The target is a carboxypeptidase regulatory-like domain-containing protein from Bremerella.

Target sequence: MLNRPVESCLGLTKSAGTLLLLMSLVAAAGCGNENESIVRGKVTYQGKNLTGGTILFNPIDETQPSAHAAIHSDGSYEIKAIAGENKVIINWYSEVDPTLEPGDPGYTIPKPLIPSKYSNIDTTPLVRTVEKQETVIDFALD

Starting nanobody, numbered sequentially along the chain: DVQLQESGGGLVQAGGSLRLSCAASGSIFNFFEVGWWRQAPGKEREFVARINANLITTLADSVKGRFTISIDSAENTLALQMNRLKPEDTAVYYCFAFKDRSYWGQGTQVTVSS

The two are predicted to dock like this:
């Protein structure tokens, strides 16, 4: 498998020795995934912005890593996702009393705030192509 | 059935750092809550940190500012970064996950020497 020369980018460099720099860090670790692209957007449900939750991008190419990001209180998100076709999962659940743990009296199971199909990799209808350049992808859920 | 396996524990000097990881057998995003608890000798198990399904984090007061909890979606792991460790952080650290019931890892020992 060929690493990018930048990994070298880190140079390989220079291994010589010592090299370095952030030294020990140079090993293979210095290169990012060349297929990553920044995606930004907004998520709405029935015309209203989500005010929280999680968005996940799962590449159809199973050799590539999935990515996740928080959905902000204005419904916006930003994520570094792998370019290409991705299945998208969105989670948004009711808040539970933060002083209670599972098993405590009064603890309630979080309730989904969007249809559960969007939260399961096997049922999600959300498939989007992530472009190599930074793009905007919005999700309007029903 | 859910399997949780911790790693990264060990012996460290006070002021040092450790990073714990917890591998899960299914997608970590399938849980309503994932987190870390710890148990020191002679004490009850106590809460350390959690992330819920909306990615909201909560940390125990005793670790705020020193510990950070995160999810690595590429590795499907839960992590606990522990900085500025103190002898009172010495404990067995357990990975915890909740969905239909509570799931616990086997625990990993963290020992902080003065």
């Amino acid at each position: 498998m060929l690493n990018r020369p930048v990994e070298s980018c880190l140079g390989l460099t220079k291994s010589a020795g010592t090299l370095l720099l952030l030294m020990s860090l140079v090993a293979a670790a210095g290169c990012g995934n060349e297929n990553e692209s920044i995606v930004r957007g907004k998520v709405t449900y029935q015309g209203k912005n989500l005010t929280g939750g999680t968005i996940l991008f799962n590449p159809i190419d199973e050799t590539q890593p999935s990515a996740h990001a928080a959905i902000h209180s204005d419904g916006s998100y930003e994520i570094k996702a792998i370019a290409g076709e991705n299945k998208v999962i969105i989670n948004w659940y009711s808040e539970v009393d933060p002083t209670l743990e599972p098993g405590d009296p009064g603890y309630t199971i979080p309730k989904p705030l969007i249809p559960s199909k969007y939260s399961n990799i096997d049922t999600t209808p959300l498939v989007r192509t992530v472009e190599k350049q930074e793009t905007v992808i919005d999700f309007a859920l029903d | 059935d859910v399997q949780l396996q911790e790693s990264g524990g060990g012996l460290v000097q006070a002021g040092g750092s450790l990073r714990l990881s917890c591998a899960a057998s299914g997608s970590i995003f399938n849980f309503f809550e994932v987190g870390w608890w710890r148990q020191a000798p002679g004490k009850e198990r106590e809460f350390v940190a959690r992330i819920n399904a909306n990615l909201i984090t909560t940390l125990a007061d005793s670790v705020k500012g020193r510990f950070t909890i995160s999810i690595d979606s590429a590795e499907n792991t839960l992590a606990l970064q522990m900085n500025r460790l103190k002898p009172e952080d010495t404990a067995v650290y357990y990975c915890f996950a909740f969905k239909d019931r509570s799931y616990w890892g086997q625990g990993t020992q963290v020992t902080v020497s003065s």

All structures and binding effects described here are computed, not measured.

## Step 1: positions 55 and 98

The binder takes two replacements, L to S at position 55 in CDR2 and F to M at position 98 in CDR3. L55 lies against the target's T54, H68 and A70, and F98 against its P102, Y107 and I109. The pair scores level with the starting sequence, which remains the working design.

S55 hydrogen-bonds to target T54 and keeps A70, while M98 touches only P102. Elsewhere, binder R50 loses its salt bridge to target E101, and binder F29 and A53 reach target N91. The new contacts may offset the lost ones.

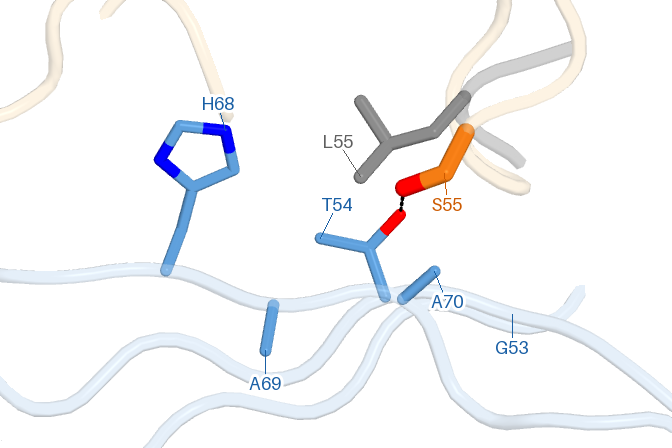
L to S at position 55 beside target T54, H68 and A70, with the old side chain gray, the new one orange and target residues blue. Dashes in these pictures mark polar contacts in a single prediction; a bond that most other predictions lack is treated as absent in the text.

## Step 2: position 29

The replacement is F to A at position 29 in CDR1, where the ring rests on the target's strand residues T54, L56 and H68. It is computed to be strongly unfavorable and is dropped.

The binder no longer settles into a reliable pose. A methyl group cannot cover the same surface, which suggests that the ring anchors this side of the interface.

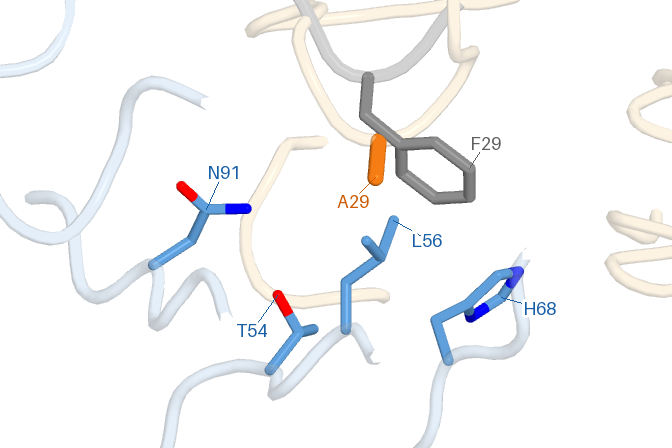
F to A at position 29, with target T54, L56, H68 and N91.

## Step 3: positions 53 and 54

Two CDR2 neighbors change, A to L at position 53 and N to Y at position 54. Binder A53 touches target Y93 and makes a backbone hydrogen bond to target T54. Binder N54 sits against the target's G53 and Y93 and hydrogen-bonds to the Y93 backbone. This variant scores far below the working design and is set aside.

Its placement on the target is uncertain. Tyrosine may be too bulky to keep the asparagine's backbone bond, but the two effects cannot be separated.

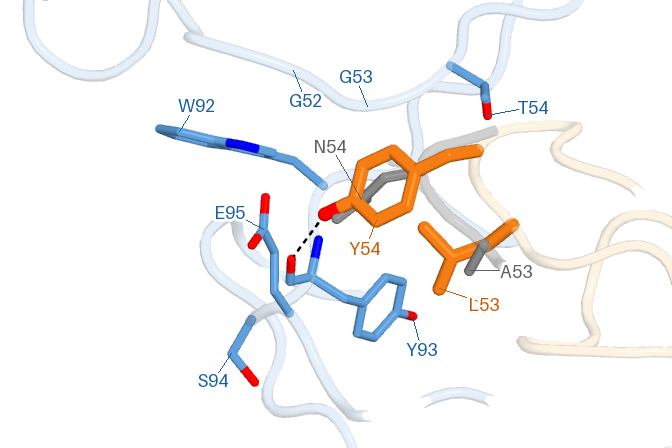
A to L at position 53 and N to Y at position 54, near target G53, T54 and Y93.

## Step 4: position 33

Next comes E to S at position 33 in CDR1, where the binder's glutamate lies near another negative charge, target E101. The computed effect is neutral, so E33 stays.

S33 makes no lasting contact, and binder L55 slips off target H68. Removing the like charge is apparently not enough to help.

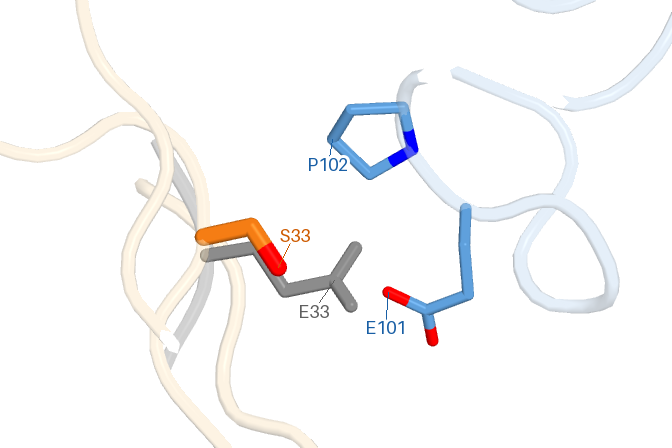
E to S at position 33, with target E101 and P102.

## Step 5: positions 50 and 55

In CDR2, R to Q at position 50 accompanies L to R at position 55. R50 forms a salt bridge with target E101, and L55 covers the target's T54, H68 and A70. Together the replacements are computed to be highly unfavorable, and neither is kept.

No dependable pose emerges. Glutamine gives up the charge pairing, while arginine brings a long, charged chain to a site that held a compact one. Either could be responsible.

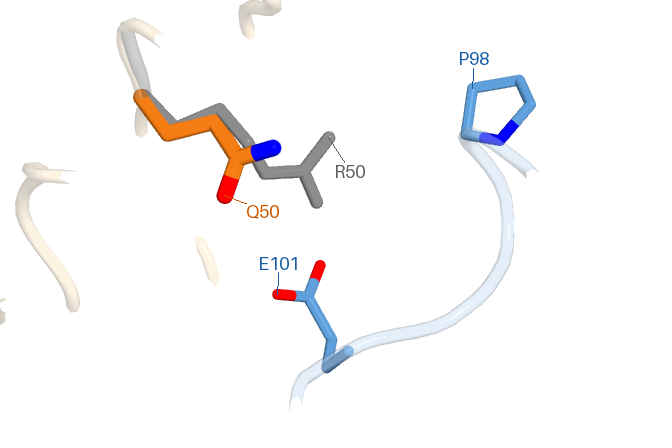
R to Q at position 50, laid onto the earlier design's pose, with target P98 and E101.

## Step 6: positions 56 and 99

This step makes I to K at position 56 in CDR2 and K to R at position 99 in CDR3. Neither old residue touches the target consistently. The variant scores above the working design and takes its place.

Binder K56 forms a salt bridge with target E95, and binder N52 and N54 gain hydrogen bonds to the same glutamate. R99 stays clear of the target. The polar network around E95 is the likely benefit, although neither replacement is tested alone.

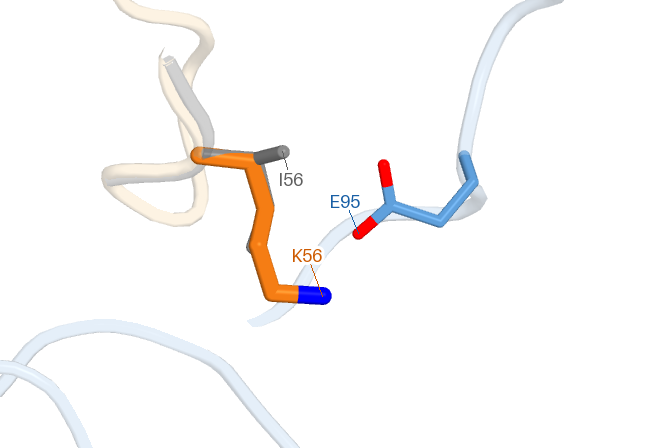
I to K at position 56, with target E95.

## Step 7: position 54

The replacement is N to Q at position 54. The binder's asparagine nestles against target G53 and Y93 and hydrogen-bonds to both the Y93 backbone and E95. The result scores far below the working design, which keeps N54.

The model cannot place this binder with confidence. Glutamine offers the same amide one carbon farther out, so the site probably depends on exact reach as well as chemistry.

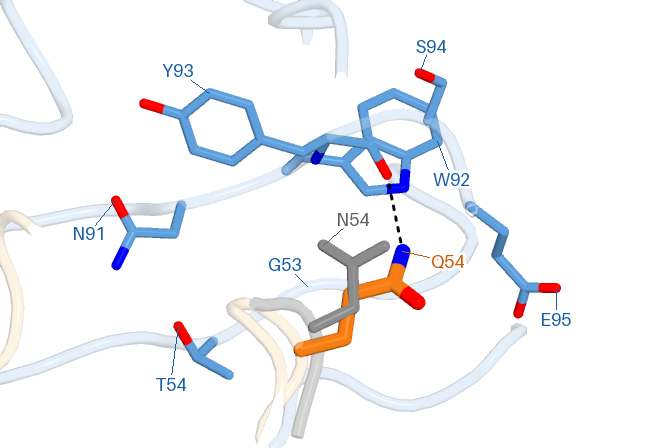
N to Q at position 54, with target G53, Y93 and E95.

## Step 8: position 32

Here the binder takes F to M at position 32 in CDR1, whose ring contacts the target's loop residues Y93, I109 and P110. The change is computed to be very unfavorable and is discarded.

Again there is no trustworthy pose. Methionine is hydrophobic but narrow and flexible, and the aromatic and proline rings here seem to need a broad, flat partner.

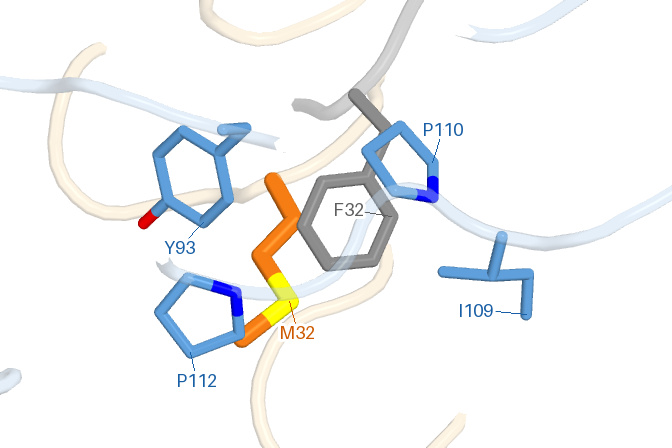
F to M at position 32, with target Y93, I109 and P110.

## Step 9: position 98

F to Y at position 98 adds a hydroxyl to the ring that meets the target's P102, Y107 and I109. It scores below the working design, so F98 remains.

Y98 keeps P102 and Y107 but loses I109, while binder E33 comes to touch P102. The hydroxyl finds no hydrogen bond on the target and may shift the ring away from the nonpolar isoleucine.

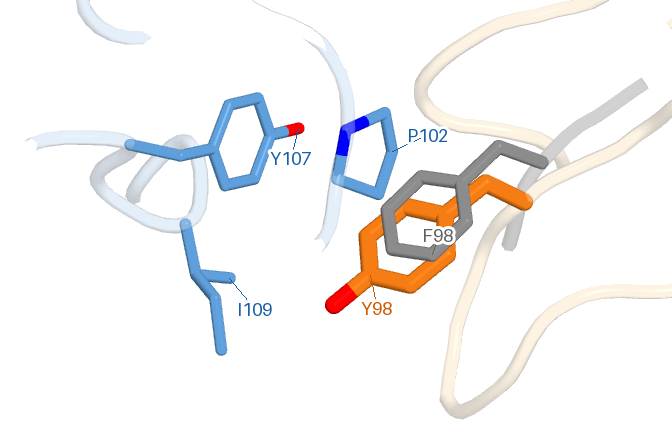
F to Y at position 98, with target P102, Y107 and I109.

## Step 10: positions 33 and 58

The replacements are E to Y at position 33 and T to N at position 58 in CDR2. E33 still faces the like charge of target E101, and T58 only grazes target P98. The combination is computed to be favorable and becomes the working design.

Y33 hydrogen-bonds to target E101 and leans on P102, while N58 rests more fully on target P98. Binder F96 loses its contact with P102. Since serine at position 33 made no difference, the gain plausibly comes from new contacts more than from charge removal, though the credit cannot be divided between Y33 and N58.

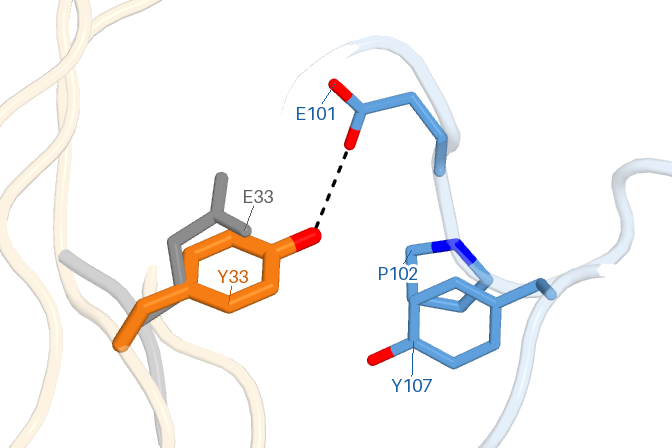
E to Y at position 33, with target E101, P102 and Y107.

## Step 11: position 53

This step tries A to I at position 53, where the binder's alanine touches target Y93 and makes a backbone hydrogen bond to target T54. The variant scores above the working design and is carried forward.

I53 preserves both contacts and also reaches target N91, although binder F29 and R50 each lose a backbone hydrogen bond. The larger side chain probably fills spare room. In hindsight, the loss in step 3 may owe more to Y54 than to L53, though leucine and isoleucine differ in shape.

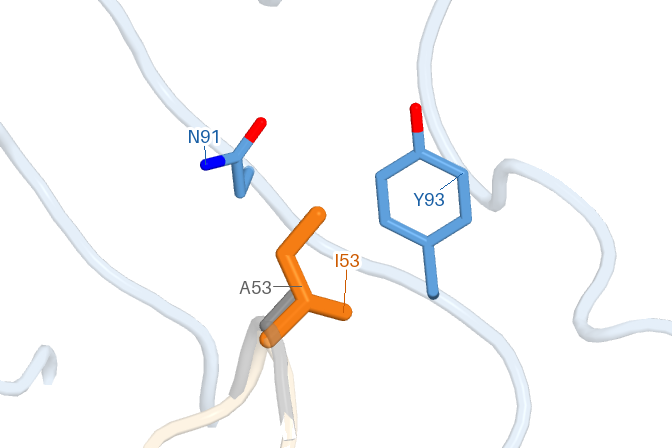
A to I at position 53, with target N91 and Y93.

## Step 12: positions 32 and 54

F to L at position 32 is paired with N to M at position 54. F32 contacts the target's Y93, I109 and P110, while N54 touches target G53 and hydrogen-bonds to E95 and the Y93 backbone. The outcome is computed to be strongly unfavorable, and both replacements are dropped.

L32 no longer reaches target I109. M54 spreads over the target's G52, G53, W92 and Y93 but makes neither hydrogen bond, and binder N52 also lets go of E95. Both losses could matter, as each position has already proved sensitive alone.

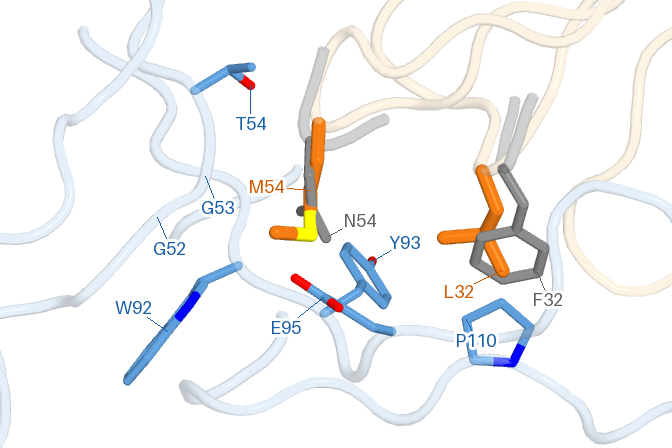
F to L at position 32 and N to M at position 54, with target G53, W92, Y93, E95 and P110.

## Step 13: positions 33 and 98

Y to L at position 33 comes with F to Y at position 98. In the working design, Y33 hydrogen-bonds to target E101, and F98 lies on the target's P102, Y107 and I109. The variant scores about even, leaving the working design unchanged.

L33 trades the hydrogen bond for contact with target P102, and Y98 again misses I109. Binder F29 and R50 regain backbone hydrogen bonds, which may compensate. The cost of Y98 thus seems to depend on its surroundings, and the Y33 hydrogen bond appears dispensable.

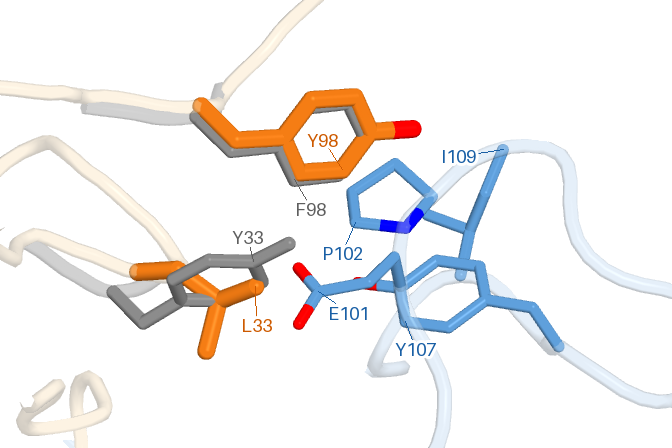
Y to L at position 33 and F to Y at position 98, with target E101, P102, Y107 and I109.

## Step 14: position 32

The replacement is F to Q at position 32, in the patch formed by the target's Y93, I109 and P110. It scores far below the working design and is not kept.

Q32 hydrogen-bonds to target Y107 but leaves all three former partners. Binder F98 also loses Y107, and binder N52 loses target E95. One polar bond seems a poor substitute for the ring's broad contact.

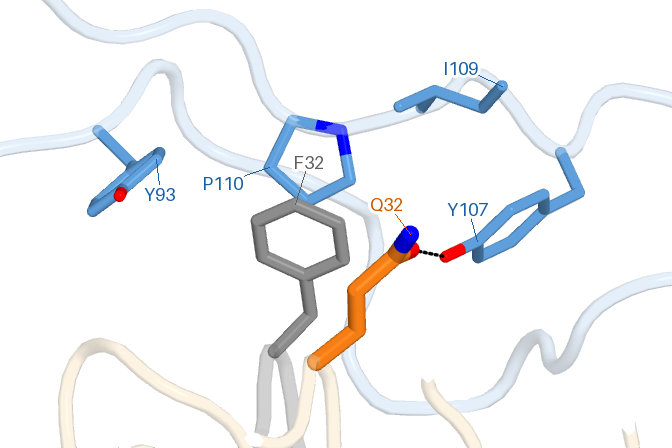
F to Q at position 32, with target Y93, Y107, I109 and P110.

## Step 15: positions 29 and 30

In CDR1, F to L at position 29 is combined with N to D at position 30. F29 covers the target's T54, L56 and H68, while N30 has no stable partner on the target. The computed effect is unfavorable by a wide margin, so the working design stands.

L29 holds L56 and H68 but loses T54, and D30 makes no steady contact. Binder S73 loosens from target S66 and A67, and binder N58 from target P98. The smaller side chain at position 29 is the likelier cause, given step 2, but the added negative charge may contribute.

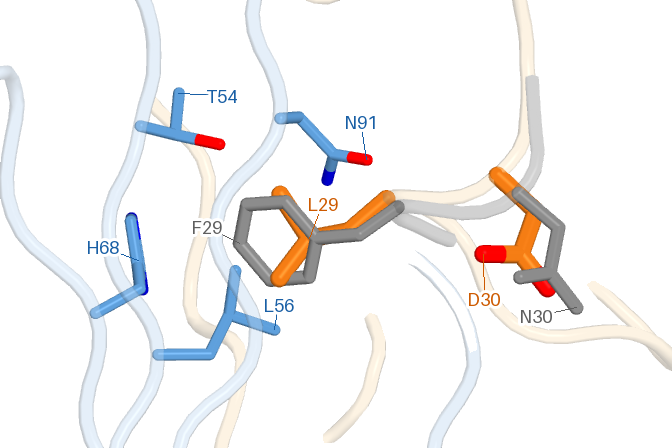
F to L at position 29 and N to D at position 30, with target T54, L56, H68 and N91.

## The resulting design

The best design is the one from step 11: DVQLQESGGGLVQAGGSLRLSCAASGSIFNFFYVGWWRQAPGKEREFVARININLKTNLADSVKGRFTISIDSAENTLALQMNRLKPEDTAVYYCFAFRDRSYWGQGTQVTVSS

It carries Y33, I53, K56, N58 and R99, has a confidently modelled interface, and scores far above the start. The K56 salt bridge from step 6 is not a steady feature of this model, though binder N52 and N54 still bond to target E95.

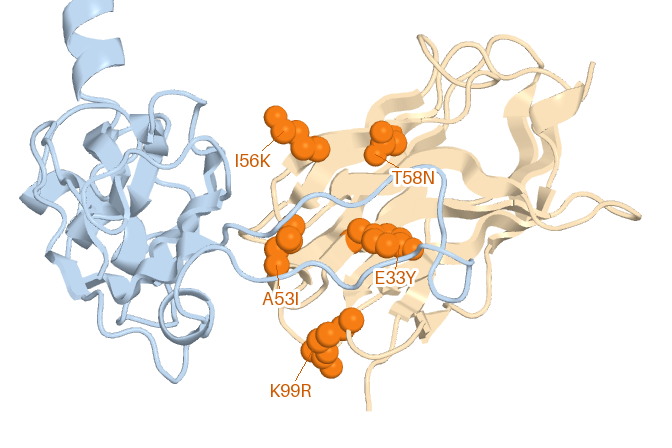
The final complex, with the target pale blue, the binder pale orange and side chains that differ from the start as orange spheres.

## What this target wants from a binder

The predictions favor two phenylalanine anchors in CDR1: F29 on the target's T54, L56 and H68, and F32 on its Y93, I109 and P110. In CDR2 they favor the short amide of N54, bonded to the target's Y93 backbone and E95, beside a branched hydrophobic I53 against target N91 and Y93.

Around the target's acidic E95 and E101, they favor hydrogen-bond donors and positive charges, as in binder R50, N52, Y33 and K56, though these are not shown to help individually. Binder N58 adds contact with target P98, and framework W37, I71 and S73 support the interface but are untested.

Binder positions 33, 55 and 98 are more tolerant, with phenylalanine the safest choice at 98. The changes to avoid are smaller or polar side chains at either anchor, longer ones at position 54, and Q50 combined with R55, since every such variant is predicted to fare far worse.